# Shaping a two-helix minibinder against a DUF6950 protein

The target is a DUF6950 domain-containing protein from Rhodobacterales, possibly represented here by just one domain. The site spans its N-terminal helix and a neighboring group of strands and loops.

Target sequence: MTPLYQELHAWMAKPFIWGETDCMICLADWVLRVTGKDPAASIRGVYDSRGSCQRETGFLRHPVDAVEACLDTIGGLPRVSLPSPGDVAVLMLRDGEGRHAPCGGIWLGTAWGCKGLSGTTTIKPAGVLEVLAIWGVGYDA

Starting binder, 65 residues: MSREEALKRLKYMFESFHENFITFLKLSLEDAQSEEDLKIIKKDMKIMKKNFEKKIKKFVKKNLS

Folding the sequences together gives this model.
């Protein structure tokens, strides 16, 4: 498997845990693999619930700002309008309660790979409510 | 919630899972290069099923008991 799919399968092998293997931390794990720099170094293990995630990072209410703040700690990544394979994004998805919720995703070429409370999923563009932001990671798969 | 609403939500959950499951397998199989990769994909397919079964059990317990 290519590094991109190795990462997707590594997400599948782990449960969802706030502050350890949530959608934001899993995106950071991927950025770390590709760039060698950890955008989440200051927040790993700092929070352990949905509520503390919002308090410590602001992700649930201001997801784009929260991801930009993490990326800024490693010198930033460029915002792009169209994803290449391996690029990361903030998506708006429908959660298990039917509500709109932000989620991190990686572009697999034809679908998004996402880490959620019910595990790892692949979501076609038609299943995404809105793509809020995309960052170029520089992965060449 | 009503029985009708619960059934509608269950149908959506199964349809969504089927689409996500097939997409994940198709993309992973297209990327596979070895028998070791196929073993990983088979293992993760079982994890996806197990996670979905937990989700359905939780939903039924909460909304149909």
């Amino acid at each position: 498997m290519t590094p991109l799919y190795q990462e997707l399968h590594a997400w599948m092998a782990k449960p969802f845990i706030w502050g350890e293997t949530d959608c934001m931390i899993c995106l950071a794990d991927w950025v770390l693999r590709v760039t060698g720099k950890d955008p989440a170094a200051s927040i790993r293990g700092v929070y352990d619930s949905r509520g503390s995630c919002q308090r410590e990072t602001g992700f649930l209410r201001h997801p784009v700002d929260a991801v930009e703040a993490c990326l800024d700690t490693i010198g930033g990544l460029p915002r792009v309008s169209l994803p290449s394979p391996g690029d990361v994004a903030v998506l708006m998805l429908r959660d298990g309660e039917g509500r709109h919720a932000p989620c991190g995703g990686i572009w697999l070429g034809t679908a998004w790979g996402c880490k959620g409370l019910s595990g790892t999923t692949t979501i076609k563009p038609a299943g995404v409510l809105e793509v809020l932001a995309i960052w170029g990671v520089g992965y060449d798969a | 919630m009503s029985r009708e609403e619960a059934l509608k939500r269950l149908k959506y959950m199964f349809e969504s899972f089927h689409e996500n499951f097939i997409t994940f397998l198709k993309l992973s199989l297209e990327d596979a290069q070895s028998e070791e990769d196929l073993k990983i994909i088979k293992k993760d397919m079982k994890i996806m099923k197990k996670n979905f079964e937990k989700k359905i059990k939780k939903f039924v317990k909460k909304n149909l008991s």

All structures and binding outcomes here were predicted computationally, and none was measured in an assay. Each round edited the current lead, initially the starting binder, and was compared with it. Edited positions always belong to the binder.

## Helix 1 beside the target's N-terminus

Round 1 combined Leu27→Ala + Asp31→Ala. Leu27 had packed against target Tyr5, while Asp31 touched that ring and hydrogen-bonded to target Thr2, including its backbone. Following these edits, predicted binding was greatly reduced. No reliable pose emerged, perhaps because two adjacent contacts were trimmed at once.

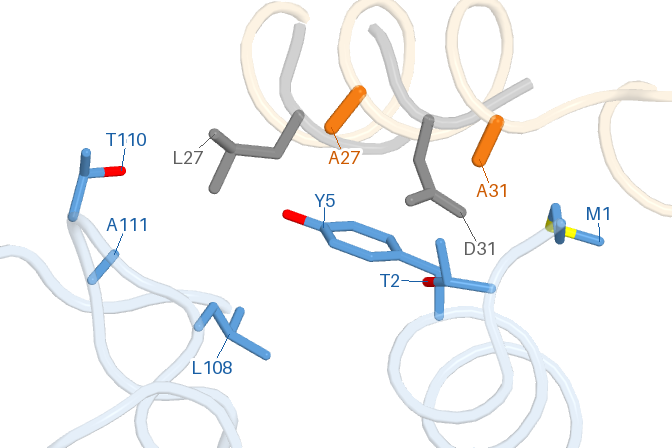
Leu27→Ala + Asp31→Ala near target Thr2 and Tyr5, with old side chains gray, new ones orange and target residues blue. Here and below, any dashes link polar atoms that lie close in one sampled model; the text goes by what most predictions agree on, which may be fewer bonds.

Round 2 tried Leu27→Met + Asp31→Gly at the same Tyr5 and Thr2 contacts. Predicted affinity fell sharply. Met27 reached target Tyr5 and Leu108, but Gly31 only grazed target Met1, and binder Arg9, Thr23 and Ile41 lost contacts. Glycine cannot replace aspartate's side-chain hydrogen bonds and may also have loosened the helix.

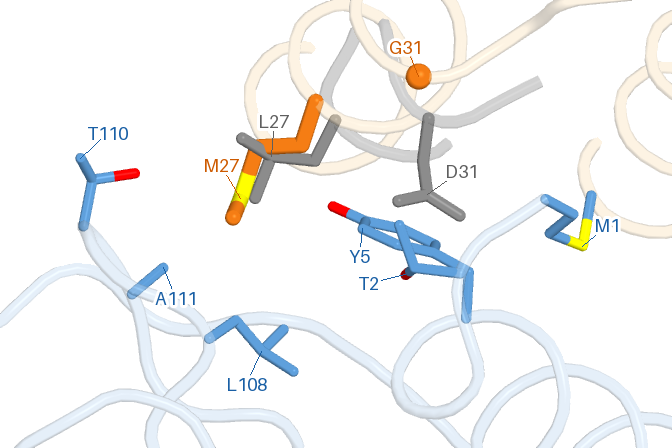
Leu27→Met + Asp31→Gly beside target Met1, Thr2, Tyr5 and Leu108.

Round 3 made Leu27→Gln + Met48→Arg, replacing side chains that rested on target Tyr5 and Met12, respectively. The mutant's modelled binding was severely diminished, and its placement was uncertain. Both edits put polar groups against hydrophobic partners, so either could have been responsible.

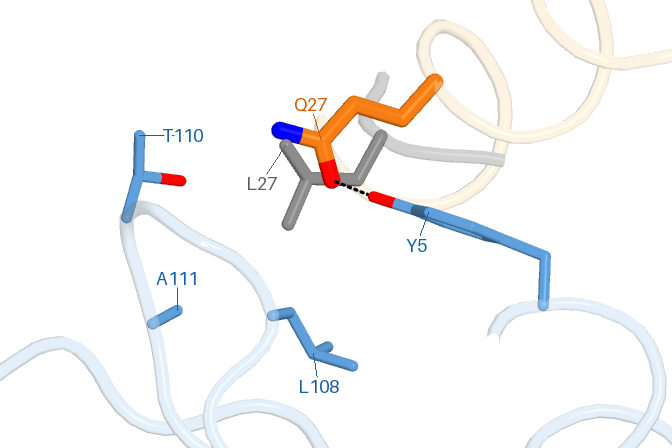
Leu27→Gln near target Tyr5 and Leu108.

## Around target Arg94 and His9

Round 4 introduced Tyr12→Trp + Lys55→Gln. Tyr12 had no consistent target contact, and Lys55 only brushed target Ser118. Following these edits, predicted binding was enhanced, and the variant became the current lead. Trp12 packed on target Arg94, while Gln55 lay lightly against target Gly96 and Ser118. A broad indole ring suits arginine's flat, charged end, although the change at 55 may also have contributed.

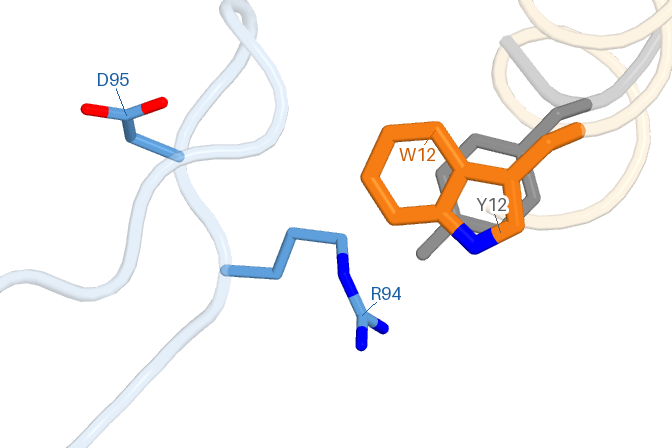
Tyr12→Trp beside target Arg94 and Asp95.

Round 5 paired Ser28→Ala + Asp31→Asn. Ser28 had hydrogen-bonded to target His9, and Asp31 to target Thr2. Computed affinity was essentially unchanged, so the current lead stayed. Ala28 packed on target Tyr5, Asn31 barely reached the target, and binder Phe24 and Ile41 lost contact with His9. A new hydrogen bond from binder Gln33 to the backbone of target Met1 may have helped offset the losses.

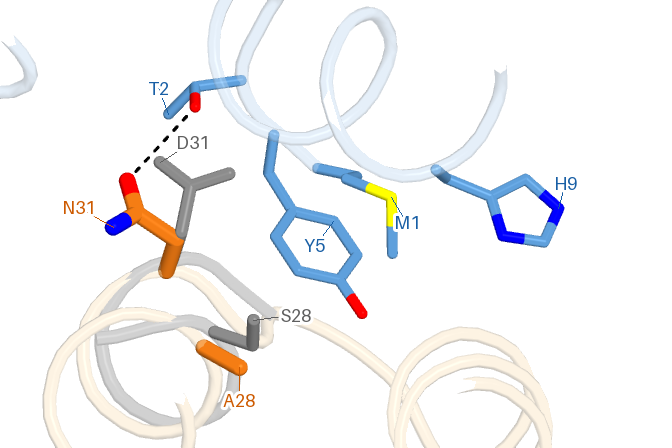
Ser28→Ala + Asp31→Asn among target Met1, Thr2, Tyr5 and His9.

Round 6 tested Ser28→Ala + Asp44→Ser. Both old residues hydrogen-bonded to target His9, and Asp44 also packed on His9 and target Met12. The mutant showed enhanced predicted binding and became the current lead, retaining the round 4 edits. Ser44 kept the hydrogen bond and the Met12 contact, while Ala28 only skimmed Tyr5 and His9. A neutral partner for histidine may be easier to bury beside methionine than a carboxylate, though neither edit was tested alone.

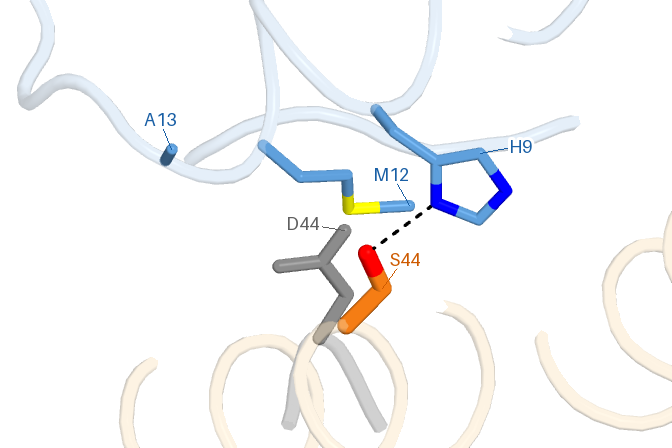
Asp44→Ser next to target His9, Met12 and Ala13.

Round 7 brought Leu27→Trp + Ser44→Gln. In the current lead, Leu27 touched target Tyr5 and Leu108, and Ser44 bonded to target His9. Following these edits, modelled binding dropped steeply, with no dependable pose. Both replacements were larger, so crowding at either position was plausible.

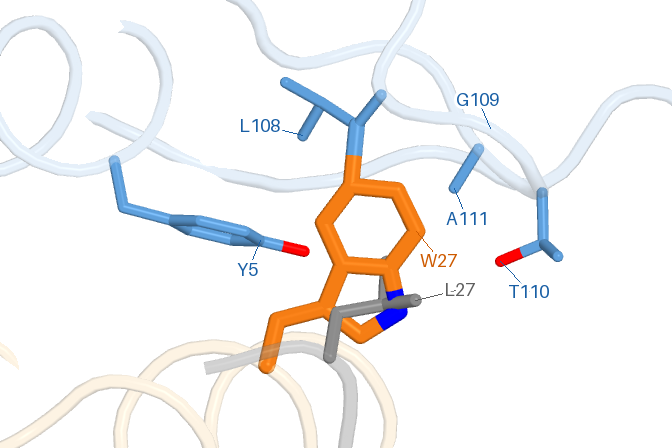
Leu27→Trp near target Tyr5, Leu108 and Thr110.

Round 8 made Ala28→Met + Gln55→Glu. Ala28 had slight contact with target Tyr5 and His9, as did Gln55 with target Gly96 and Ser118. Expected affinity was reduced. Met28 packed on both rings, but binder Leu27 lost Tyr5 and Asp31 lost part of its hold on Thr2, suggesting that methionine displaced its neighbors. Glu55 remained peripheral, although its charge may have been unwelcome near target Glu97.

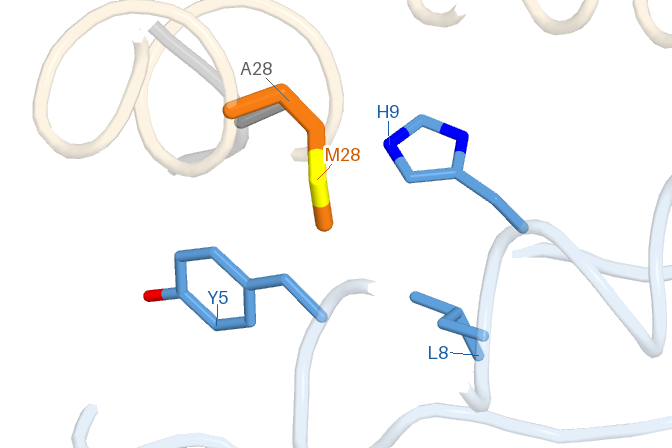
Ala28→Met beside target Tyr5, Leu8 and His9.

## The target's strand edge and the helix 2 face

Round 9 combined Asn20→Ser + Ile40→Leu. Asn20 had packed on target Thr122 and hydrogen-bonded to it through its own backbone, while Ile40 touched target Met1 and His9. The mutant's predicted binding was preserved, and the current lead was kept. Ser20 retained the backbone bond and added one to Thr122's backbone, binder Thr23 gained contact with Thr122, and Leu40 met the same partners as isoleucine. These conservative replacements apparently did much the same job.

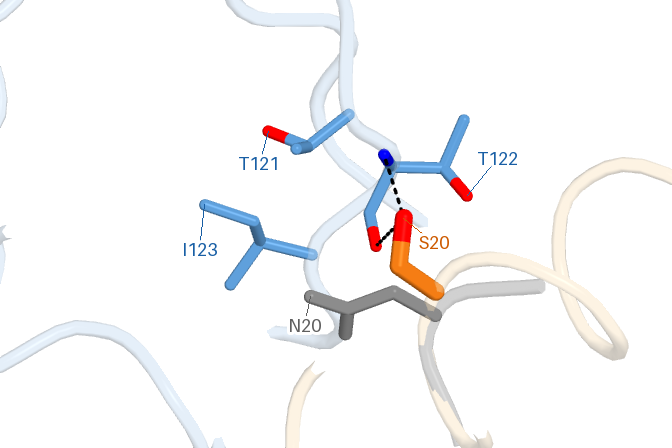
Asn20→Ser alongside target Thr121, Thr122 and Ile123.

Round 10 tried Asn20→Lys + Thr23→Lys, replacing residues that lay against target Thr122 and Lys124, respectively. Following these edits, computed binding was much weaker, and the binder could not be placed with confidence. Two long, positive side chains may have crowded the strand or been repelled by Lys124.

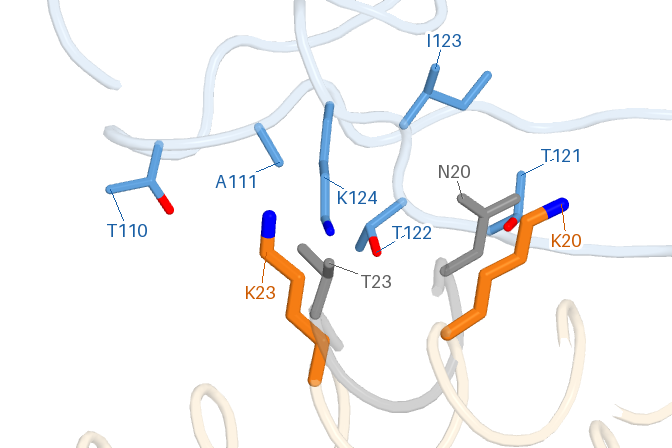
Asn20→Lys + Thr23→Lys near target Thr122 and Lys124.

Round 11 tested Asp31→Ala + Ile40→Val. Asp31 had engaged target Thr2 and Tyr5, and Ile40 target Met1 and His9. Predicted affinity declined. Val40 kept both partners, whereas Ala31 retained only Tyr5. The missing Thr2 hydrogen bonds were a likely cost, with no replacement like the Gln33 bond of round 5, though the smaller valine could have mattered too.

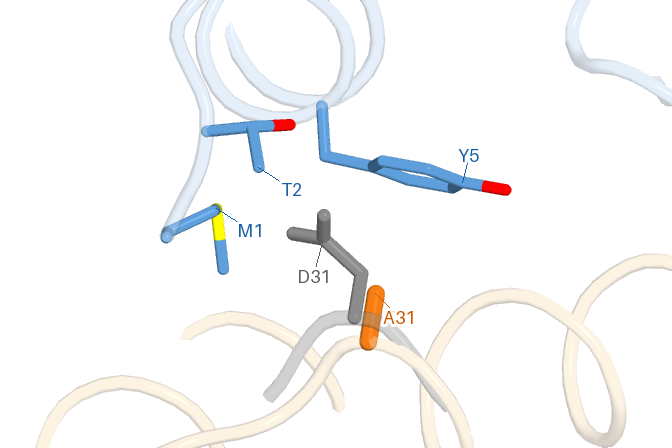
Asp31→Ala beside target Met1, Thr2 and Tyr5.

Round 12 paired Ile47→Thr + Gln55→Leu. Ile47 had packed on target Met12, and Gln55 had grazed target Gly96 and Ser118. The mutant was expected to bind about as well as the current lead and was not adopted. Thr47 barely met Met12, but Leu55 packed on target Gly96 and Glu97, and binder Met13 also reached Glu97. Packing gained in one place may have balanced packing lost in another.

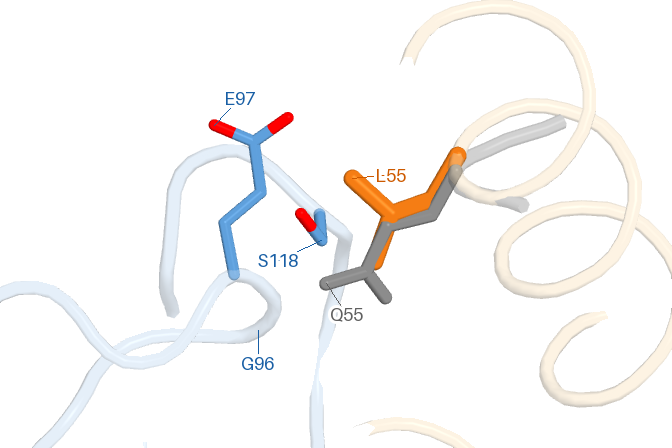
Gln55→Leu near target Gly96, Glu97 and Ser118.

Round 13 made Met13→Leu + Ser44→Asn. Met13 had brushed target Gly96, while Ser44 contacted target His9 and Met12. Following these edits, predicted binding was about the same, leaving the current lead in place. Leu13 packed on Gly96, and Asn44 kept serine's contacts while also bonding to His9's backbone. Binder Glu19 formed a salt bridge with target Lys124 and Thr23 reached Thr122, but Ile47 lost Met12. The contacts did not explain why these additions brought no gain.

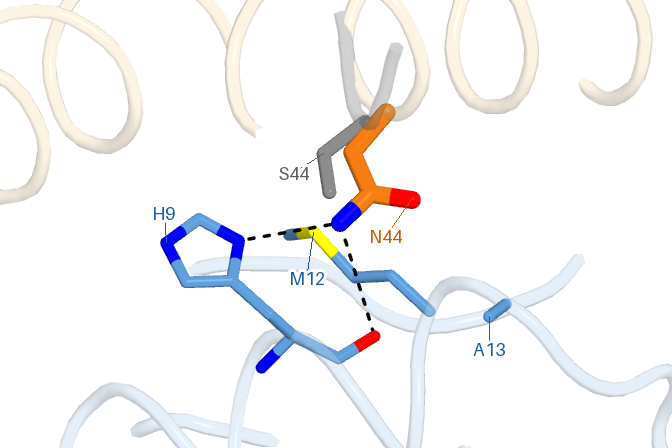
Ser44→Asn next to target His9, Met12 and Ala13.

## Along the target's first helix

Round 14 introduced Leu27→Ala + Gln33→Met. Leu27 had packed on target Tyr5 and Leu108, and Gln33, in the binder's loop, had just touched target Met1. Modelled affinity was roughly unchanged, and the edits were not kept. Ala27 still reached Tyr5, and Met33 packed on Met1. Leucine was thus dispensable in this setting, perhaps because Asp31 remained, unlike in round 1, or because Met33 compensated.

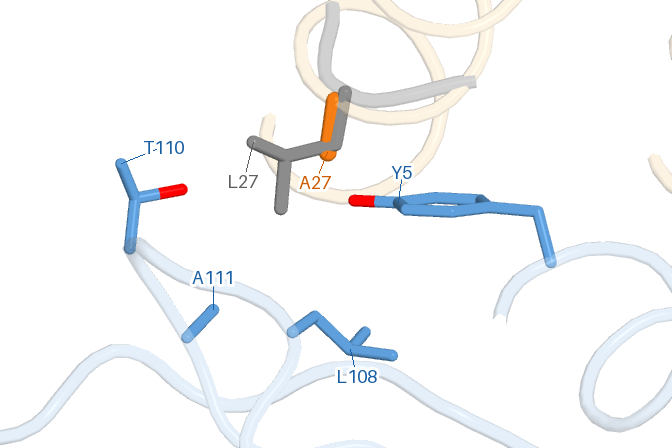
Leu27→Ala near target Tyr5 and Leu108.

Round 15 combined Phe24→Lys + Ser44→Thr. Phe24 had nestled among target Leu8, His9, Met12 and Thr122, with a backbone hydrogen bond to Thr122, while Ser44 contacted His9 and Met12. The mutant's predicted binding was greatly diminished, without a trustworthy pose. Putting a charge in place of the ring in this largely hydrophobic patch was the likelier cause, although threonine's branching could also have interfered.

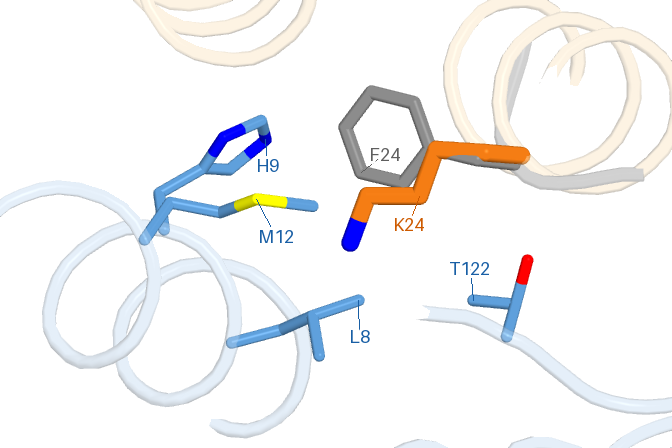
Phe24→Lys laid onto the earlier design's pose, among target Leu8, His9, Met12 and Thr122.

Round 16 tried Asp31→His + Asp37→Tyr. The aspartates had hydrogen-bonded to the backbones of target Thr2 and Met1, respectively. Following these edits, computed binding fell drastically, and no convincing pose was found. Compact carboxylates suit the exposed backbone amides and positive charge at a chain's start, and bulky rings probably could not substitute.

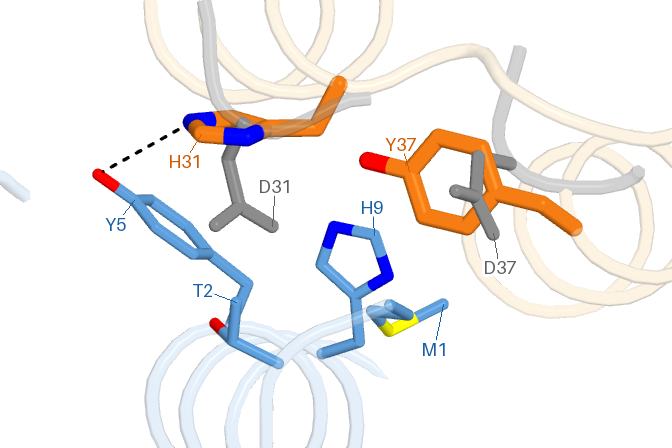
Asp31→His + Asp37→Tyr around target Met1, Thr2, Tyr5 and His9.

Round 17 made Asp31→Leu + Ile41→Lys. Asp31 had contacted target Thr2 and Tyr5, and Ile41 had packed on target His9. Predicted affinity was far lower, with the binding pose unresolved. Leucine's side chain cannot hydrogen-bond, and lysine put a charge where a nonpolar group had met histidine, so either may have hurt.

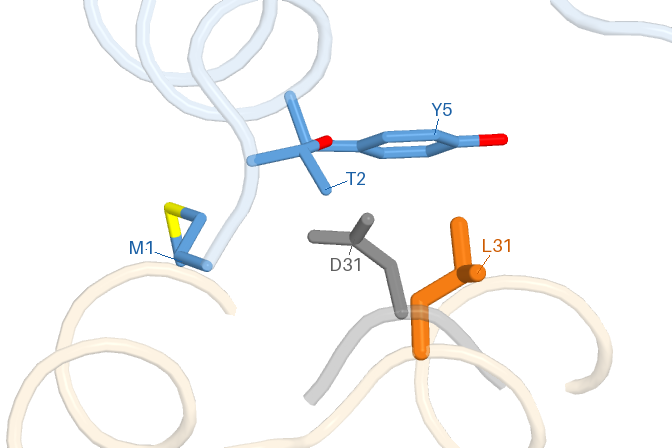
Asp31→Leu laid onto the earlier design's pose, near target Met1, Thr2 and Tyr5.

## The resulting interface

The best design came from round 6 and carried Tyr12→Trp + Ser28→Ala + Asp44→Ser + Lys55→Gln. It was predicted to bind far better than the starting binder, with a confidently modelled interface.

Final sequence: MSREEALKRLKWMFESFHENFITFLKLALEDAQSEEDLKIIKKSMKIMKKNFEKQIKKFVKKNLS

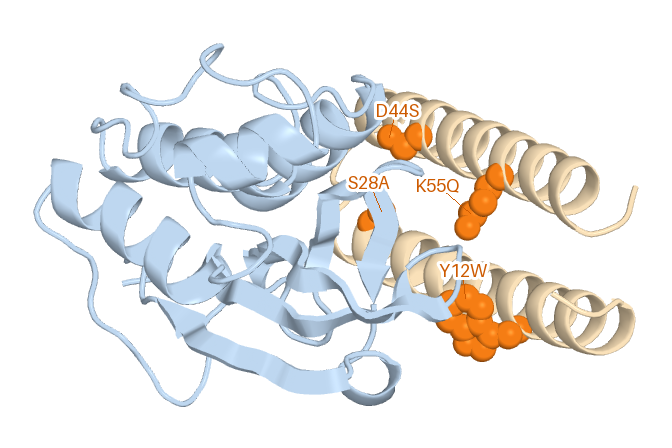
The whole final complex, with the target pale blue, the binder pale orange and side chains that differ from the start shown as orange spheres.

The predictions favored a hydrophobic center, with binder Phe24 among target Leu8, His9, Met12 and Thr122. Around it, nonpolar residues at binder positions 40, 41, 47 and 48 covered target Met1, His9 and Met12, while leucine at 27, or alanine in one setting, met target Tyr5. Alanine at 28 and a small, neutral hydrogen-bonding residue at 44, serine or asparagine, suited the surroundings of target His9.

At the edges, the models favored keeping binder Asp31 and Asp37 against the target's N-terminus, asparagine or serine at 20 beside target Thr122, tryptophan at 12 against target Arg94, and an uncharged residue at 55. Binder Lys62 supplied a salt bridge to target Glu97, though it was never varied.

Because edits came in pairs, the warnings for single positions remain inferences. The predictions argued against positive charges at binder positions 20, 23, 24, 41 and 48, bulky side chains at 27 or 28, and removing Asp31's hydrogen bonds without a replacement nearby.